# Reshaping a minibinder against glycine-tRNA ligase

A tyrosine stands out on the helical surface of this target, glycine-tRNA ligase from a Desulfobacterales bacterium, because it meets both helices of our 66-residue minibinder. Nearby, nonpolar side chains mingle with serines and arginines. The structures here are computed rather than measured, so read every effect on binding as a prediction.

Target sequence, possibly one domain of the enzyme: MADTDLLFKFFDSYEAEAKRVTGEGLILPAYDYVLKCSHTFNVLDARGAISVTERTGFISRVRNLARLVAQGYLKQREEMDYPLKSKAAACEKE

Starting binder: SPEEEERLLDKMGKLLLRFIELWASFEAALKRSSSSSESRRRYRQKRREYREVTKEMRKVRRILQQ

This is the structural model for those sequences.
Amino acid sequence: MADTDLLFKFFDSYEAEAKRVTGEGLILPAYDYVLKCSHTFNVLDARGAISVTERTGFISRVRNLARLVAQGYLKQREEMDYPLKSKAAACEKE
Amino acid sequence: SPEEEERLLDKMGKLLLRFIELWASFEAALKRSSSSSESRRRYRQKRREYREVTKEMRKVRRILQQ
């Protein structure tokens, strides 16, 4: 794995790519970028490169990214699966 | 096969939801600012579960990539 400065840049890039490909409907690549983001955080955290105050922010970013991808995934599955899954998705909507 | 692909896609979605829940629990644990041995034990348990979930996520993705 590269040094910590490069790892921080990788995290930002993976996050940006996950958002970009999710917006394009490319859920499998987005899923890959979420995993890369979370792995990069874990390496940085294990090296002590992330302060206690920074850690909460990074964890929130990983969770929010995964939630975005999950929303895109559910939309894609809804469009592929007809009546029963459409009803379930509608019930989950606020 | 198409049936196996559908099963793997369903599993991927479930794993992704589990992944989100685990990350939410990590965030909540940090906000509680507890240093008790019980809190640390629960956090370590969640970290072990997280490693297992991400291992399965990568496995499913690898199969789907083929």

Mutations are always in the binder, and target residues are labelled as such.

## Mutant 1

We begin with Leu17 to Tyr, Phe19 to His, Glu27 to Ser and Lys31 to Gln. Phe19 lies against target Val34, Ser38, Val62 and Ala66, while Glu27 touches target Ser60 and forms a salt bridge with target Arg63. Leu17 and Lys31 have little or no contact.

In the prediction, this combination appears to impair binding greatly, and no reliable complex emerges. A polar ring in a largely nonpolar patch and a lost charge pair are both plausible causes.

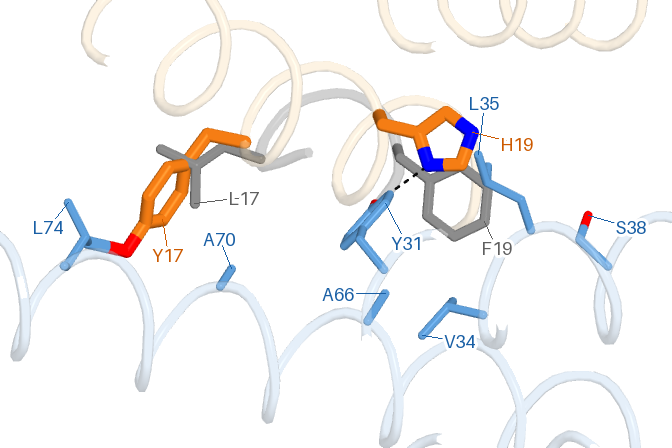
Phe19 to His and Leu17 to Tyr, old side chains gray and new ones orange, with target residues including Val34, Ser38 and Ala70 in blue. These views use one predicted model apiece and draw its polar contacts as dashes; only those that persist from model to model count as bonds in the text.

## Mutant 2

Leu16 to Ala shortens a first-helix side chain resting on target Val69 and Ala70. If this mutation is made, binding is predicted to be far poorer.

Ala16 touches target Tyr31 instead, and the backbone of binder Met57 loses its hydrogen bond to that tyrosine. A methyl group probably cannot fill the space that leucine occupies.

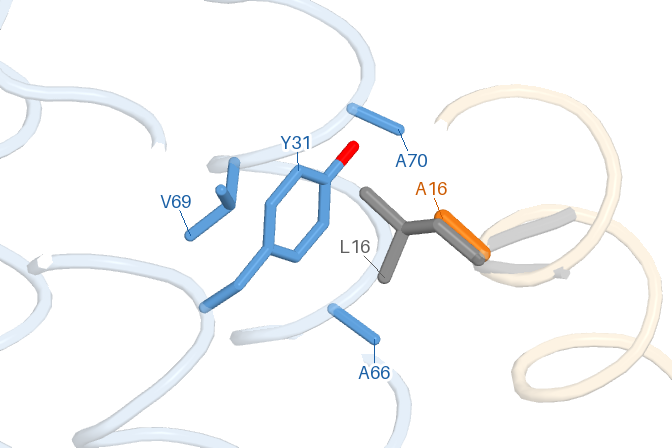
Leu16 to Ala, with target Tyr31, Val69 and Ala70.

## Mutant 3

Glu27 to Arg reverses the charge facing target Arg63, and Met57 to Ser changes a second-helix residue lying against target Tyr31 and Leu35. Against the target, the pair makes for a much worse predicted binder.

The binder's placement becomes uncertain. Charge repulsion, lost nonpolar contact or both could be responsible.

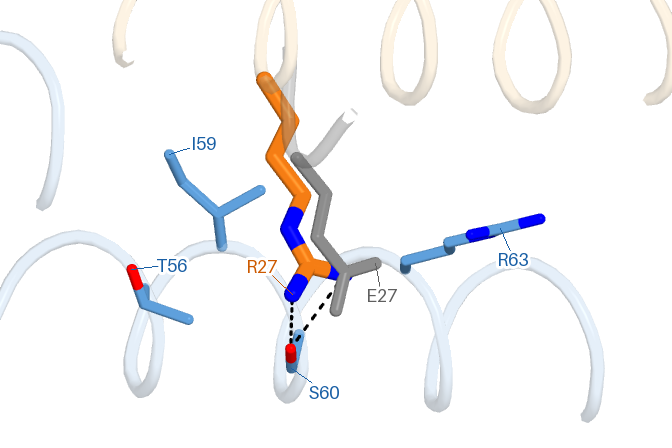
Glu27 to Arg, with target Ile59, Ser60 and Arg63.

## Mutant 4

This mutant combines Gly13 to Ile, Leu16 to Tyr, Arg47 to Asn and Tyr50 to Glu. Gly13 grazes target Tyr73, and Leu16 covers target Val69 and Ala70. Arg47 and Tyr50 both hydrogen-bond to target Asn42, and Tyr50 also to target Ser38.

Versus the best design so far, still the starting one, it is predicted to bind worse. Ile13 and Tyr16 reach more of the target, but both hydrogen bonds to target Asn42 vanish, as does the one from Met57 to target Tyr31. The added bulk may not repay those losses.

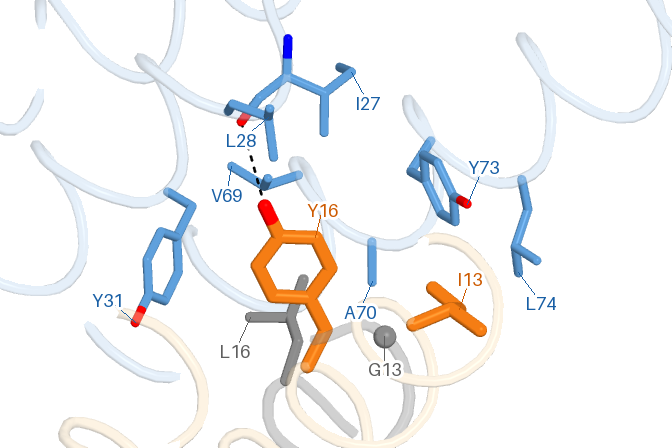
Leu16 to Tyr and Gly13 to Ile, with target Tyr31, Ala70 and Tyr73.

## Mutant 5

Next come Glu6 to Asp, Leu17 to Arg, Ala24 to Leu and Glu27 to Asp. Glu6 pairs with target Arg77, and Glu27 with target Arg63, which Ala24 only brushes. Leu17 has no steady partner.

Note that these mutations are expected to weaken the complex. Asp6 keeps its salt bridge, Arg17 stays unengaged and Leu24 leans on target Arg63, but Asp27 loses its bridge. The shorter acid may simply lack the reach, though it is not tested alone.

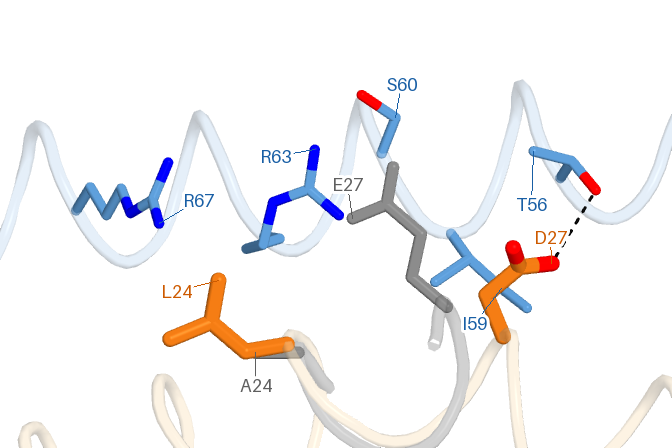
Glu27 to Asp and Ala24 to Leu, with target Ile59, Ser60 and Arg63.

## Mutant 6

Ile20 to Val trims one carbon from a side chain touching target Ala66 and Arg67. For this variant, the modelled interface binds better, and Val20 is carried forward.

Valine keeps the same partners while its neighbours shift. Leu16 trades target Val69 for target Tyr73, Ala24 settles against target Arg63, and Phe19 loses target Val34 and Ser38. The helix may sit more comfortably, but these mixed changes do not clearly explain the gain.

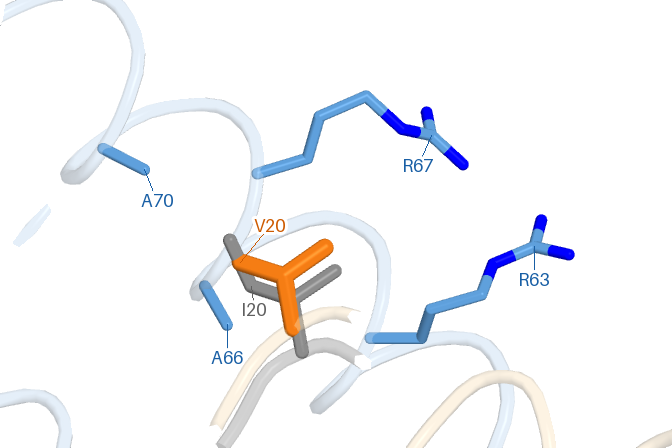
Ile20 to Val, with target Ala66 and Arg67.

## Mutant 7

Phe19 to Leu, Phe26 to Glu, Glu27 to Ala and Arg58 to Glu arrive together. Phe19 now touches target Ala66, Phe26 covers target Ile59, Glu27 pairs with target Arg63, and Arg58 skims target Leu35 and His39.

The set appears to impair computed binding severely, leaving no dependable structure. Removing two aromatic rings and a salt bridge, while placing an acid beside isoleucine, probably strips away too much support.

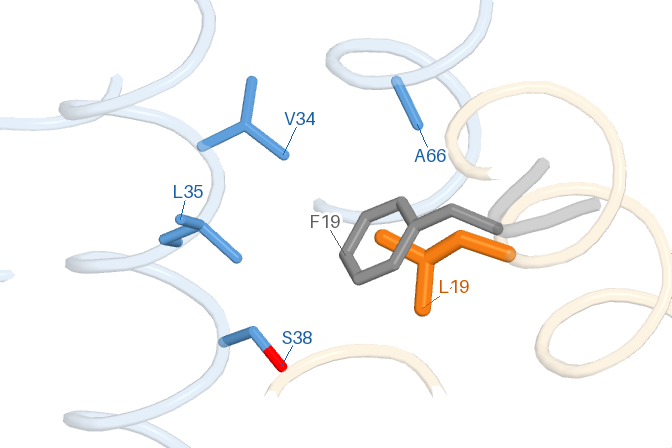
Phe19 to Leu, with target Val34, Ser38 and Ala66.

## Mutant 8

Met57 to Leu puts a branched side chain where methionine meets target Tyr31 and Leu35. If this swap is made, binding is expected to be much poorer.

Leu57 still touches target Tyr31, but loses the backbone hydrogen bond to it and the contact with target Leu35. Since both side chains are nonpolar and similar in size, shape is the likely issue.

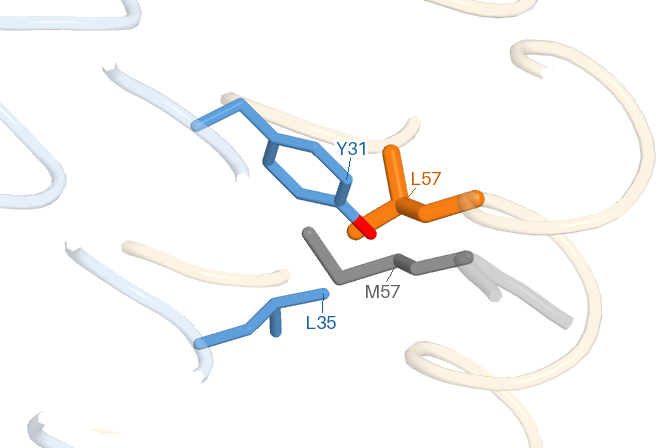
Met57 to Leu, with target Tyr31 and Leu35.

## Mutant 9

Arg47 to Val replaces a hydrogen-bond partner of target Asn42, and Met57 to Val revisits the contact with target Tyr31 and Leu35. Together they make for a far worse binder in the prediction.

No trustworthy arrangement is found. Valine is short and a relatively poor helix former, which could matter at either position.

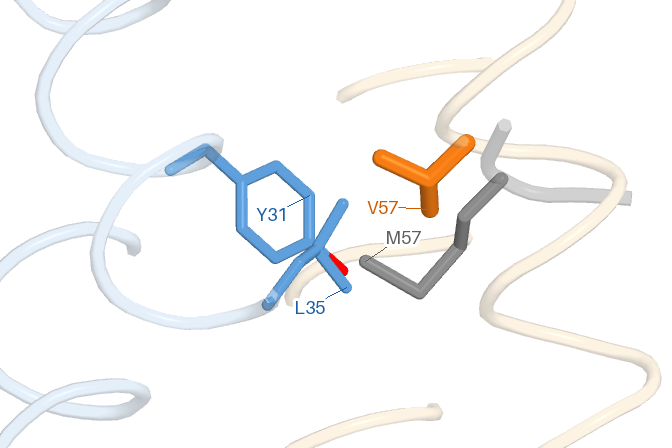
Met57 to Val, with target Tyr31 and Leu35.

## Mutant 10

Met57 to Phe offers an aromatic ring to the same target pair, Tyr31 and Leu35. Versus the best design so far, this mutant is predicted to bind far worse.

Phe57 touches both and adds target Leu28, yet the backbone hydrogen bond is gone. Methionine's flexible, unbranched chain may allow a fit that neither leucine nor phenylalanine reproduces. More contacts need not mean a better design.

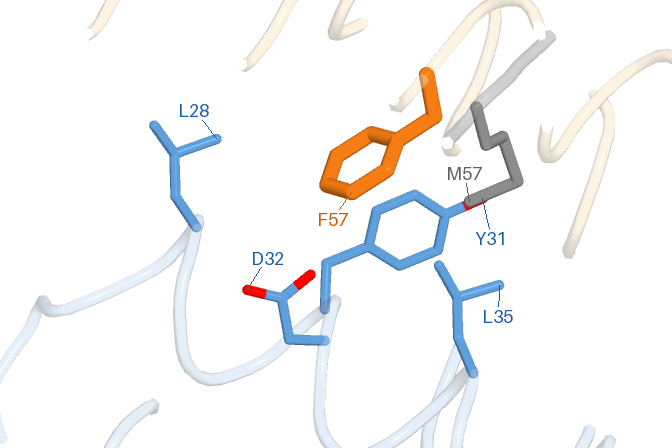
Met57 to Phe, with target Leu28, Tyr31 and Leu35.

## Mutant 11

Leu16 to Pro changes a residue now nestled among target Tyr31, Ala70 and Tyr73. The mutation is expected to weaken the complex greatly.

The binder cannot be placed with confidence. Proline lacks the backbone amide hydrogen that a helix relies on, so it probably distorts the first helix while also removing leucine's bulk.

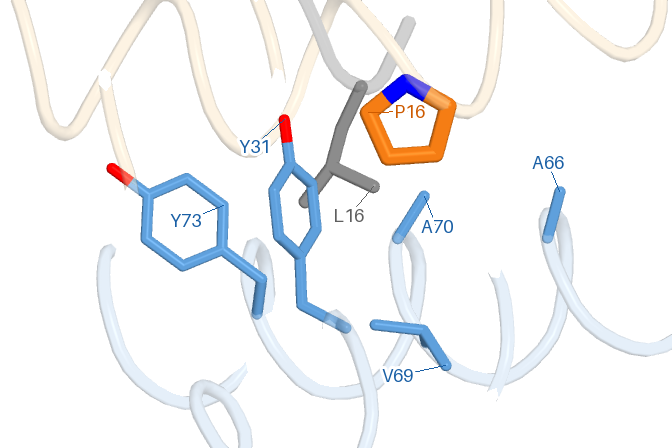
Leu16 to Pro, with target Tyr31, Ala70 and Tyr73.

## Mutant 12

Ala24 to Val enlarges a residue touching target Arg63, while Met57 to Gly removes the side chain facing target Tyr31 and Leu35. For this variant, predicted binding is much worse.

There is no reliable interface to inspect. Glycine plausibly leaves a gap and loosens the helix, although Val24 may contribute too.

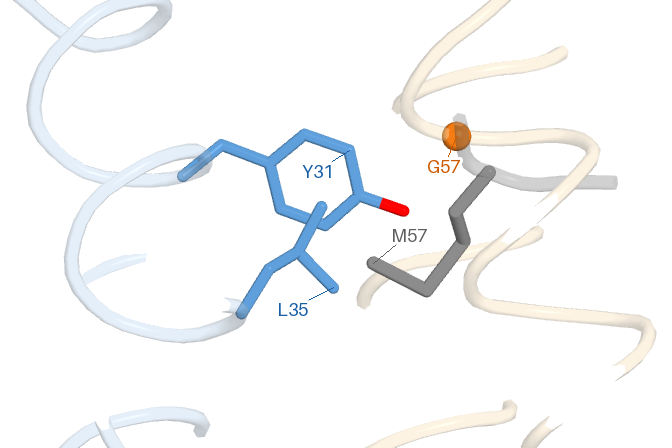
Met57 to Gly, with target Tyr31 and Leu35.

## Mutant 13

Leu9 to Phe accompanies Lys46 to Leu. The backbone of Leu9 hydrogen-bonds to target Tyr73, and Lys46 has no lasting target contact. The pair appears to improve modelled binding, and both mutations are kept.

Phe9 retains the hydrogen bond and spreads across target Tyr73, Gln76, Arg77 and Met80. Elsewhere, Phe19 regains target Ser38. The broad new ring is a plausible reason for the gain, but Leu46, though off the interface, could help indirectly.

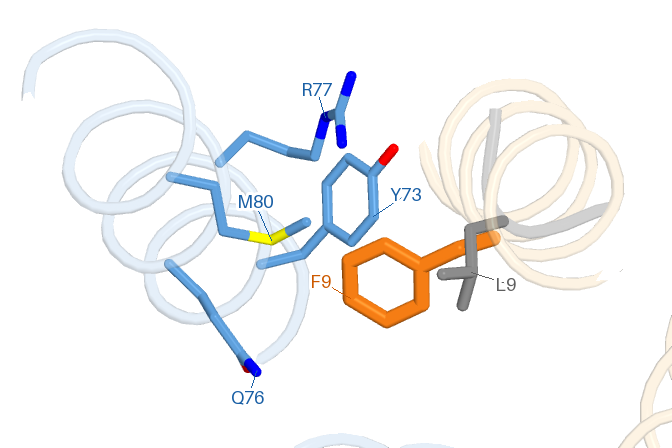
Leu9 to Phe, with target Tyr73, Gln76, Arg77 and Met80.

## Mutant 14

Phe19 to Met replaces the ring on target Ser38 and Ala66. Glu27 to Ser replaces the acid bonded to target Ser60 and Arg63. If both are made, binding is predicted to be far poorer.

Met19 and Ser27 make only glancing contacts. The ring's snug fit and the acid's polar bonds may both matter, and this mutant cannot separate them.

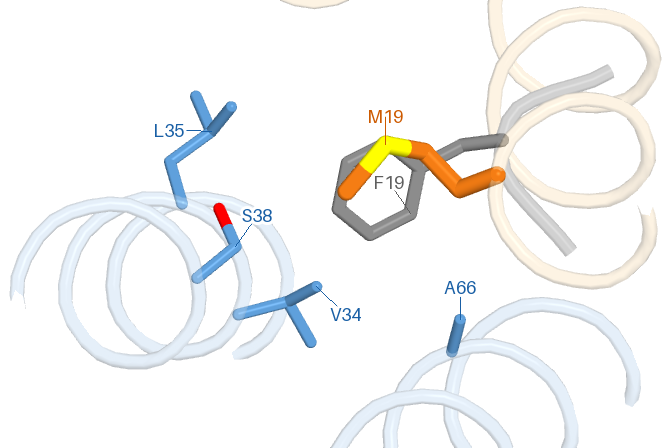
Phe19 to Met, with target Val34, Ser38 and Ala66.

## Mutant 15

Here we have Asp10 to Gln, Phe19 to Glu, Ala24 to Ile and Leu30 to Asp. Asp10 pairs with target Arg77, Phe19 meets target Ser38 and Ala66, Ala24 touches target Arg63, and Leu30 rests on target Arg55, Thr56 and Ile59.

Against the target, this makes for a much worse predicted binder, with no dependable placement. Burying acids where nonpolar groups sat is probably costly, and glutamine cannot form a salt bridge.

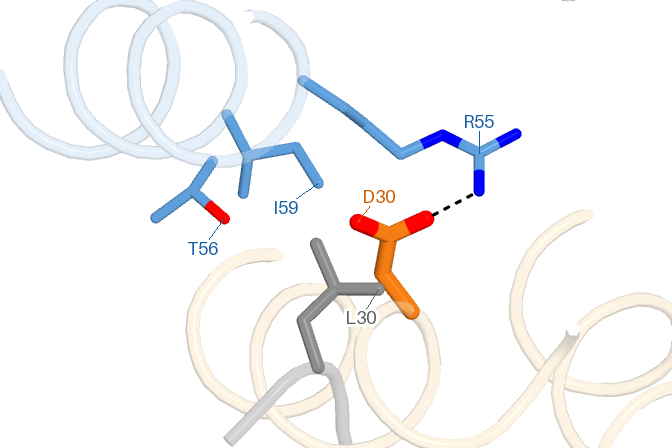
Leu30 to Asp, with target Arg55, Thr56 and Ile59.

## Mutant 16

This mutant combines Leu17 to Ala, Trp23 to Phe, Leu30 to Met and Arg47 to Met. Leu17 grazes target Ala70, and Trp23 spans target Ser38, Phe41, Ile59, Val62 and Arg63. Leu30 touches target Arg55, Thr56 and Ile59, while Arg47 hydrogen-bonds to target Asn42.

Versus the best design so far, it is predicted to bind better, and all four mutations are kept. Phe23 retains target Ile59, Val62 and Arg63, Met30 keeps leucine's partners, Met47 rests against target Asn42, and Ala17 has no steady contact. Phe19 regains target Val34 and Val62, perhaps because the smaller ring next to it leaves room, but no single mutation can take the credit.

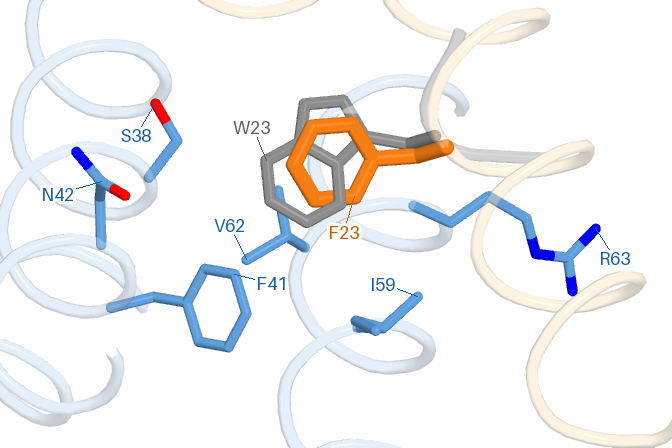
Trp23 to Phe, with target Phe41, Ile59, Val62 and Arg63.

## What this target wants from a binder

Mutant 16 is the best design overall, with far better predicted binding than the start. It carries Leu9 to Phe, Leu17 to Ala, Ile20 to Val, Trp23 to Phe, Leu30 to Met, Lys46 to Leu and Arg47 to Met.

Final binder: SPEEEERLFDKMGKLLARFVELFASFEAAMKRSSSSSESRRRYRQLMREYREVTKEMRKVRRILQQ

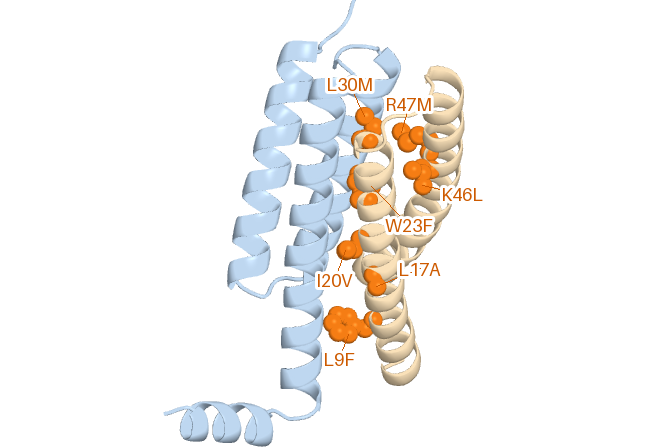
The whole final complex, with the target pale blue, the binder pale orange and side chains that differ from the start as orange spheres.

The predictions favor a carefully sized nonpolar stripe along the binder's first helix. Single mutations support leucine at 16 and valine at 20. Combined mutations suggest phenylalanine at 9, 19 and 23, with methionine or leucine at 30. Beside this stripe, the favored designs keep acids facing target arginines: Glu6 and Asp10 for target Arg77, and Glu27 for target Arg63.

On the second helix, the predictions strongly favor Met57 against target Tyr31 and Leu35, where even leucine and phenalanine-sized nonpolar substitutes fare badly. They argue against shrinking Leu16 or putting proline in its place and, less directly, against shortening Glu27, reversing its charge or adding acids to the nonpolar stripe.